The target is the acyl carrier protein from Flavobacteriaceae.

Target sequence: MPEKNIQEIIQASFTKILGHDDFELKNETTAKDIDGWDSITHMMIINDIEEKLGIKFKLMDLMGLKNIEDLNHIISSKLG

Starting nanobody, numbered sequentially along the chain: QVQLVESGGGLVQPGGSLRLSCAASRSLSDFILYGWYRQAPGKERESVASHLDYLGTEYADSVKGRFTISRDNAKNTVYLQMNSLKPEDTAVYYCTTVDAETRKFSWGQGTQVTVSS

The structures and binding outcomes here are all predictions, with no laboratory measurements behind them.

What does F105L, in the nanobody's CDR3 loop, do? It is predicted to diminish binding sharply. Phe105 lies against the target's Met43 and Met44, while the smaller leucine keeps only Met44. The backbone hydrogen bond from the binder's Arg103 to the target's Asn47 also disappears, so the ring may both cover the methionines and hold the loop in place.

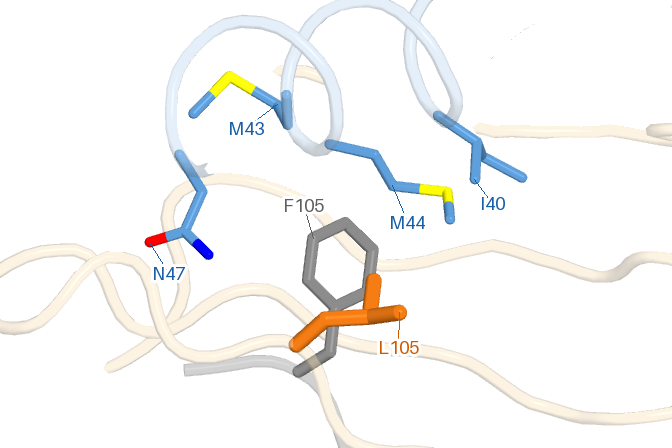
F105L beside the target's Ile40, Met43, Met44 and Asn47, with the old side chain gray, the new one orange and target residues blue. In every panel, a dashed line is a polar contact in that particular model; the text goes by what most predictions agree on, which may be fewer bonds.

How does S50W fare in CDR2? Predicted affinity is far lower. The small Ser50 sits against the target's Ile40, and with tryptophan the complex cannot be modelled reliably. There is probably too little room for a double ring.

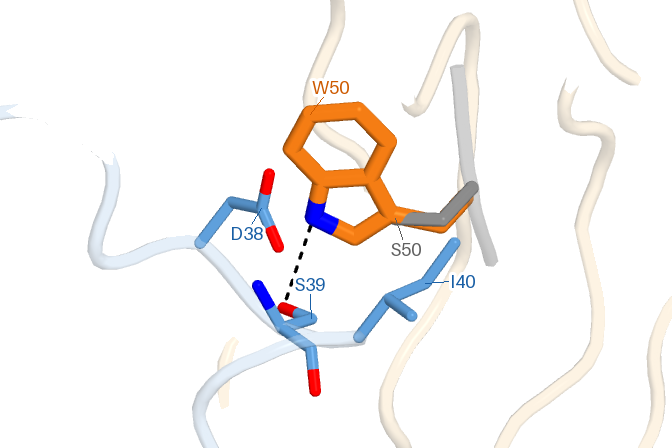
S50W with the target's Asp38, Ser39 and Ile40.

What about tryptophan further along CDR2, with L52W? This too is predicted to diminish binding greatly. Leu52 rests against the target's Ser39 and Met43. The variant has no dependable placement on the target, so crowding is a plausible explanation but remains an inference.

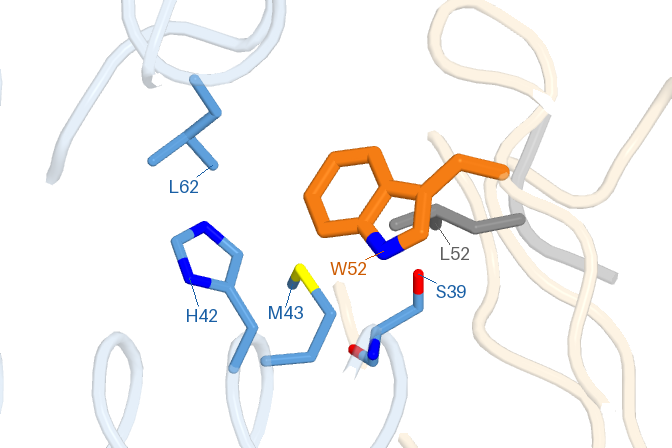
L52W near the target's Ser39, His42, Met43 and Leu62.

What happens when L33Y in CDR1 joins R103N in CDR3? Predicted affinity is much lower. Before the swaps, Leu33 contacts the target's Ser39 and Ile40, and the backbone of Arg103 bonds to the target's Asn47. Afterward the binding arrangement is uncertain, and neither swap can be singled out.

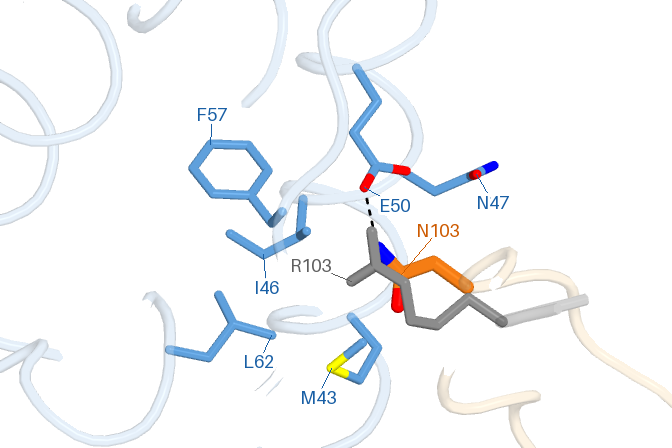
R103N among target residues including Met43, Asn47, Glu50 and Phe57.

How do L33F in CDR1 and E58R in CDR2 do together? The pair is predicted to diminish binding severely, so the starting sequence remains the working design. No trustworthy structure emerges. A ring may fit poorly where Leu33 meets the target's Ser39 and Ile40, or arginine may fail to replace the hydrogen bonds that Glu58 makes to that serine's side chain and backbone.

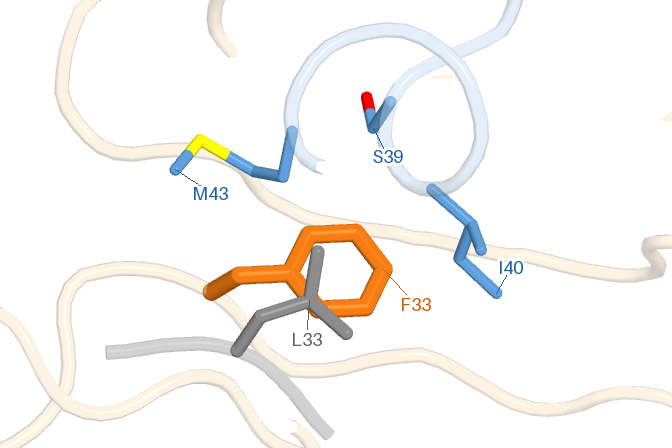
L33F beside the target's Ser39, Ile40 and Met43.

What comes of R103L in CDR3? Predicted affinity is higher, and the swap enters the working design. Leucine keeps the backbone hydrogen bond to the target's Asn47 and settles against its Met43, Phe57, Lys58 and Leu62. This largely nonpolar patch likely suits a compact hydrocarbon better than a charged arginine. Elsewhere, the binder's Ile32 now reaches the target's Leu59, and its Tyr37 meets the target's Ile40 and Met44.

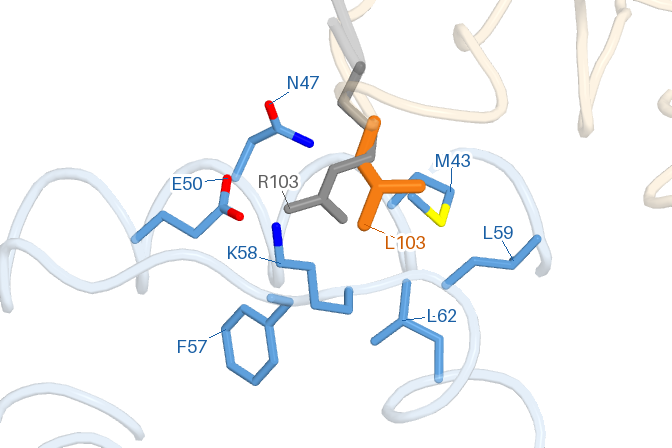
R103L with target residues including Met43, Asn47, Phe57, Lys58 and Leu62.

What does T102D do next door? Predicted affinity is about the same, and threonine stays. Thr102 only grazes the target's Lys56, and aspartate finds no consistent partner. Placing a negative charge in the neighborhood of a lysine does not guarantee a salt bridge.

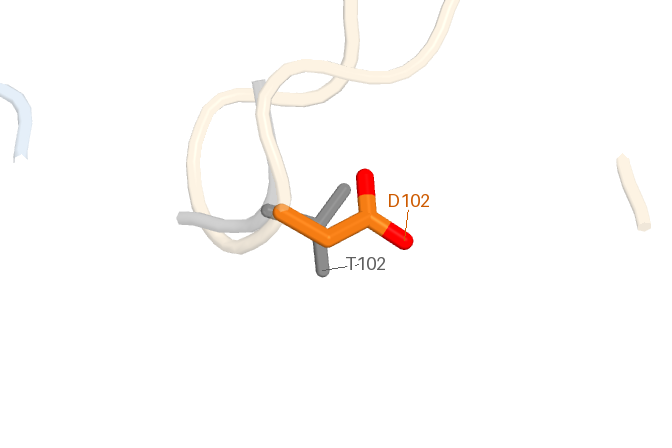
T102D, with no target residue close enough to be drawn.

How does L55W play out in CDR2? It is predicted to boost binding and joins Leu103 in the working design. Leu55 merely brushes the target's Ser39, whereas tryptophan spreads across its Ala31, Trp37, Asp38, Ser39 and His42. A close approach between two negative charges, the binder's Glu58 and the target's Asp38, also goes away. Unlike positions 50 and 52, this one seems to face unused surface that a broad ring can cover.

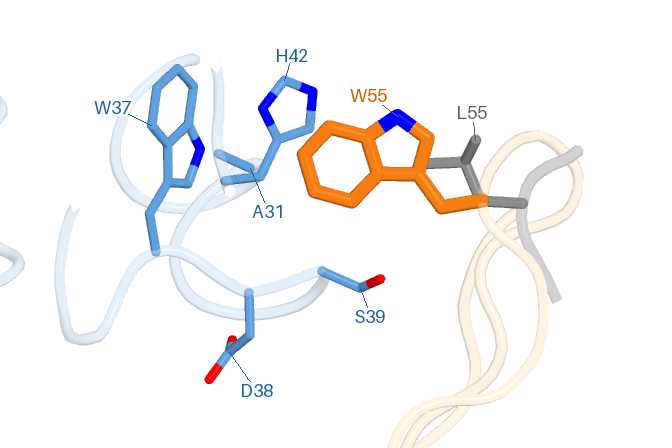
L55W with the target's Ala31, Trp37, Asp38, Ser39 and His42.

What follows from G56L in CDR2 with F105N in CDR3? Predicted affinity is far lower, and the model cannot place the binder with confidence. In the working design, Gly56 skims the target's Ser39, and Phe105 covers its Ile40, Met43 and Met44. Polar asparagine is probably a poor match for that greasy surface, though adding a side chain at position 56 could also distort CDR2.

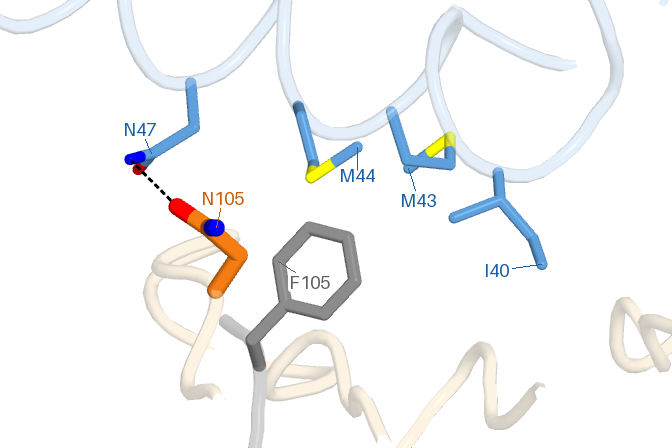
F105N near the target's Ile40, Met43, Met44 and Asn47.

What about two CDR3 swaps, L103E and F105L? Together they are predicted to diminish binding heavily. Glutamate still touches the target's Phe57 and Leu62, but loses Met43, Lys58 and the bond to Asn47, and it sits near the target's negatively charged Glu50. Leu105 again holds only Met44, while in CDR1 the contact with Met43 passes from Ile32 to Leu33. Repulsion may contribute, but F105L was costly alone, so glutamate's share is unclear.

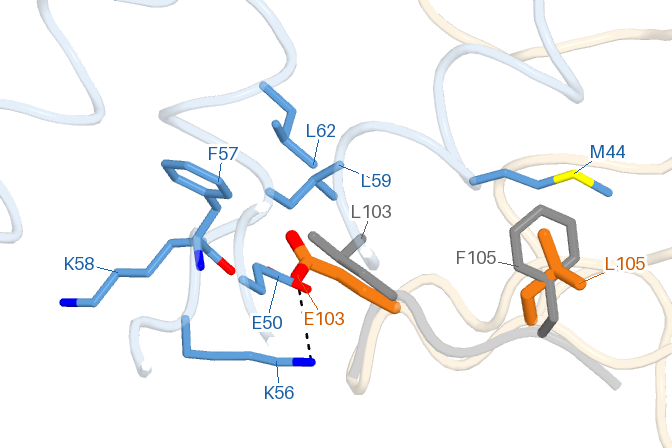
L103E and F105L with target residues including Met44, Glu50, Phe57 and Leu62.

Where does L33M in CDR1 leave the design? Predicted affinity is lower, so leucine stays. Both side chains contact the target's Ser39 and Ile40, and the contacts alone do not explain the loss. Branched leucine may simply fit more snugly than flexible methionine.

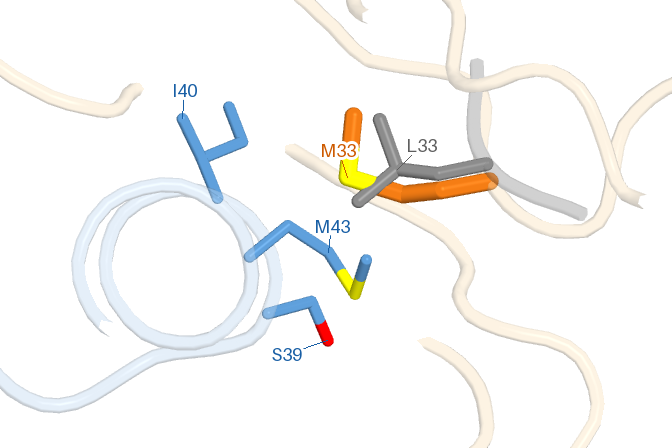
L33M beside the target's Ser39, Ile40 and Met43.

How do W55Q in CDR2 and L103M in CDR3 compare with the working design? They give a much lower predicted affinity. Glutamine trades tryptophan's broad footprint for a glancing touch on the target's Ser39. Methionine keeps the backbone bond to the target's Asn47 and lies against its Leu59 and Leu62, but gives up Met43, Phe57 and Lys58. Lost packing at either position could account for the drop.

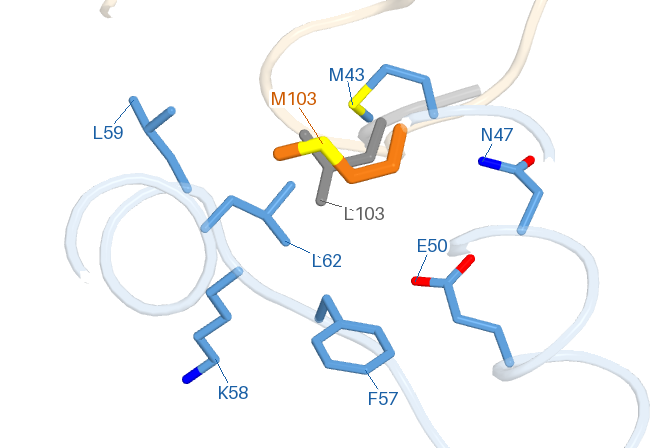
L103M among target residues including Met43, Asn47, Leu59 and Leu62.

What is the effect of L52N in CDR2? The swap is predicted to diminish binding steeply. Leu52 sits firmly against the target's Ser39, which asparagine hardly reaches. That small change does not fully explain so large a loss. Since tryptophan also fared badly here, the position appears to need a nonpolar side chain of moderate size.

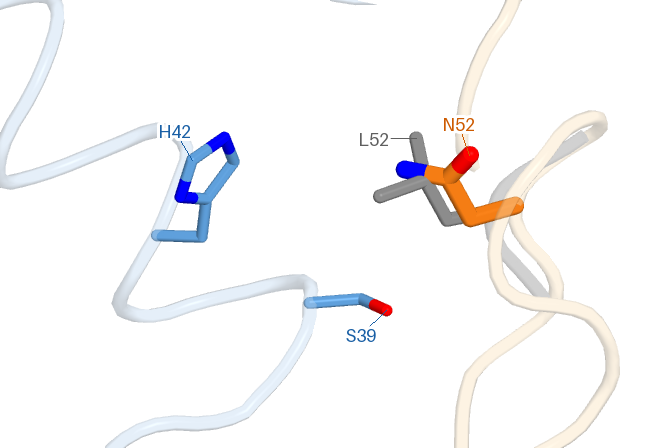
L52N with the target's Ser39 and His42.

How does Y54R turn out in the same loop? Predicted affinity is lower. Tyr54 leans on the target's Leu59 and Met63, and arginine retains only Met63, suggesting that this nonpolar patch prefers a ring to a charge. The binder's Leu52 regains the target's Met43, but Trp55 loses the target's Trp37, Leu103 loses its Lys58, and Glu58 again sits near its like-charged Asp38.

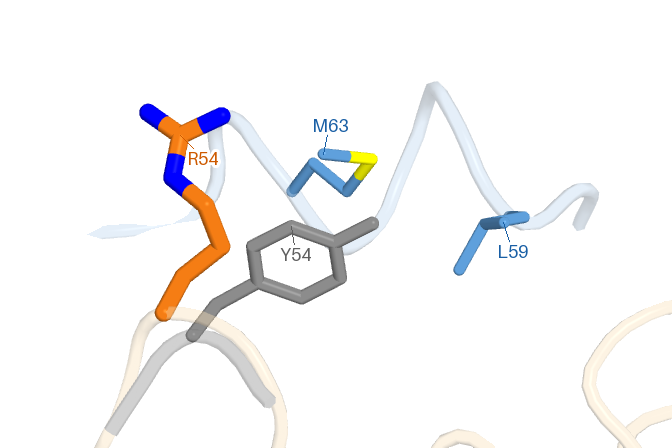
Y54R beside the target's Leu59 and Met63.

What does T102L bring to CDR3? Predicted affinity is essentially unchanged, and the swap is not kept. In the current working design, Thr102 makes a backbone hydrogen bond to the target's Lys56, while leucine makes only faint contact there. With aspartate and leucine both tolerated, this side chain seems to matter little.

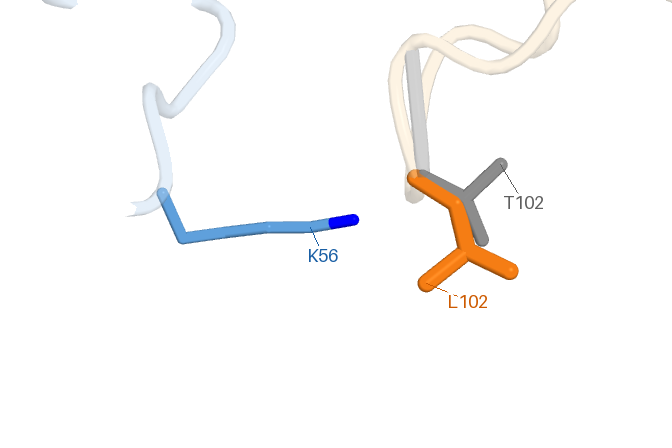
T102L next to the target's Lys56.

What happens with I32V in CDR1 and Y54F in CDR2? The pair is predicted to boost binding, and both swaps are kept. Valine holds on to the target's Leu59 but lets go of Met43, which the binder's Leu52 now contacts. Phenylalanine adds the target's Leu62 to Leu59 and Met63. Dropping the hydroxyl may let the ring settle further into this nonpolar patch, although neither swap is tested alone.

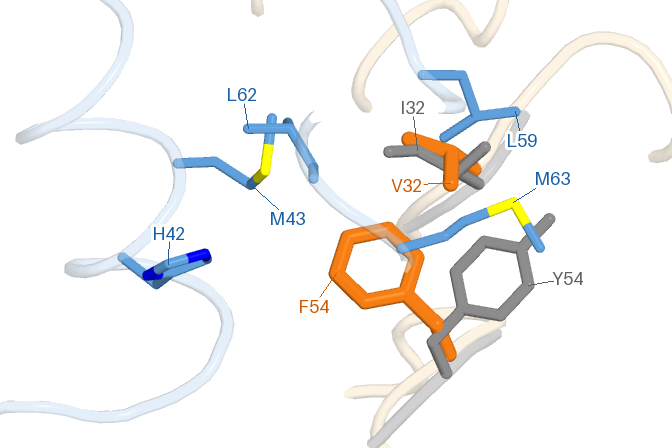
Y54F and I32V with the target's His42, Met43, Leu59, Leu62 and Met63.

The best design overall carries I32V, Y54F, L55W and R103L. Its interface is modelled with confidence, and its predicted affinity is far higher than that of the starting nanobody.

Final sequence: QVQLVESGGGLVQPGGSLRLSCAASRSLSDFVLYGWYRQAPGKERESVASHLDFWGTEYADSVKGRFTISRDNAKNTVYLQMNSLKPEDTAVYYCTTVDAETLKFSWGQGTQVTVSS

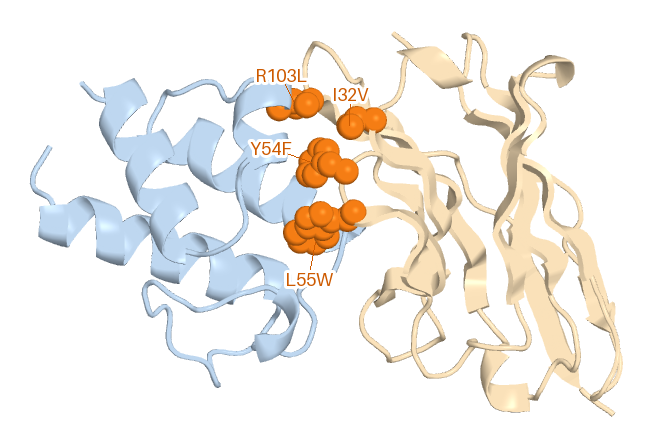
The whole final complex, with the target pale blue, the binder pale orange and the side chains that differ from the start as orange spheres.

Against this target, the predictions favor a mostly nonpolar binding face with each side chain sized to its spot. In CDR3, that means Leu103 against the target's Met43, Phe57, Lys58 and Leu62, and the aromatic Phe105 over its Ile40, Met43 and Met44. In CDR2, they favor the broad Trp55 across the target's surface around Trp37 and His42, and an uncharged ring at position 54 against its Leu59, Leu62 and Met63, best seen as Phe54 paired with Val32. Closer to the target's Ser39 and Ile40, they favor mid-sized leucines at binder positions 33 and 52 and a small residue at 50.

A few hydrogen bonds complete the modelled interface and look worth preserving: the binder's Ser47 to the target's Asp38, Glu58 to its Ser39, and the backbone of Leu103 to its Asn47. Binder position 102 appears tolerant of change.

The predictions argue against bulky rings at binder positions 50 and 52, a polar residue at 52, methionine at 33, a positive charge at 54 and a smaller side chain at 105. Rings at 33, glutamine at 55, leucine at 56, arginine at 58 and replacements for Leu103 also look risky, though that evidence comes mostly from paired swaps. Added bulk is favored where it can reach uncovered target surface, and disfavored where a smaller residue already seems to fit.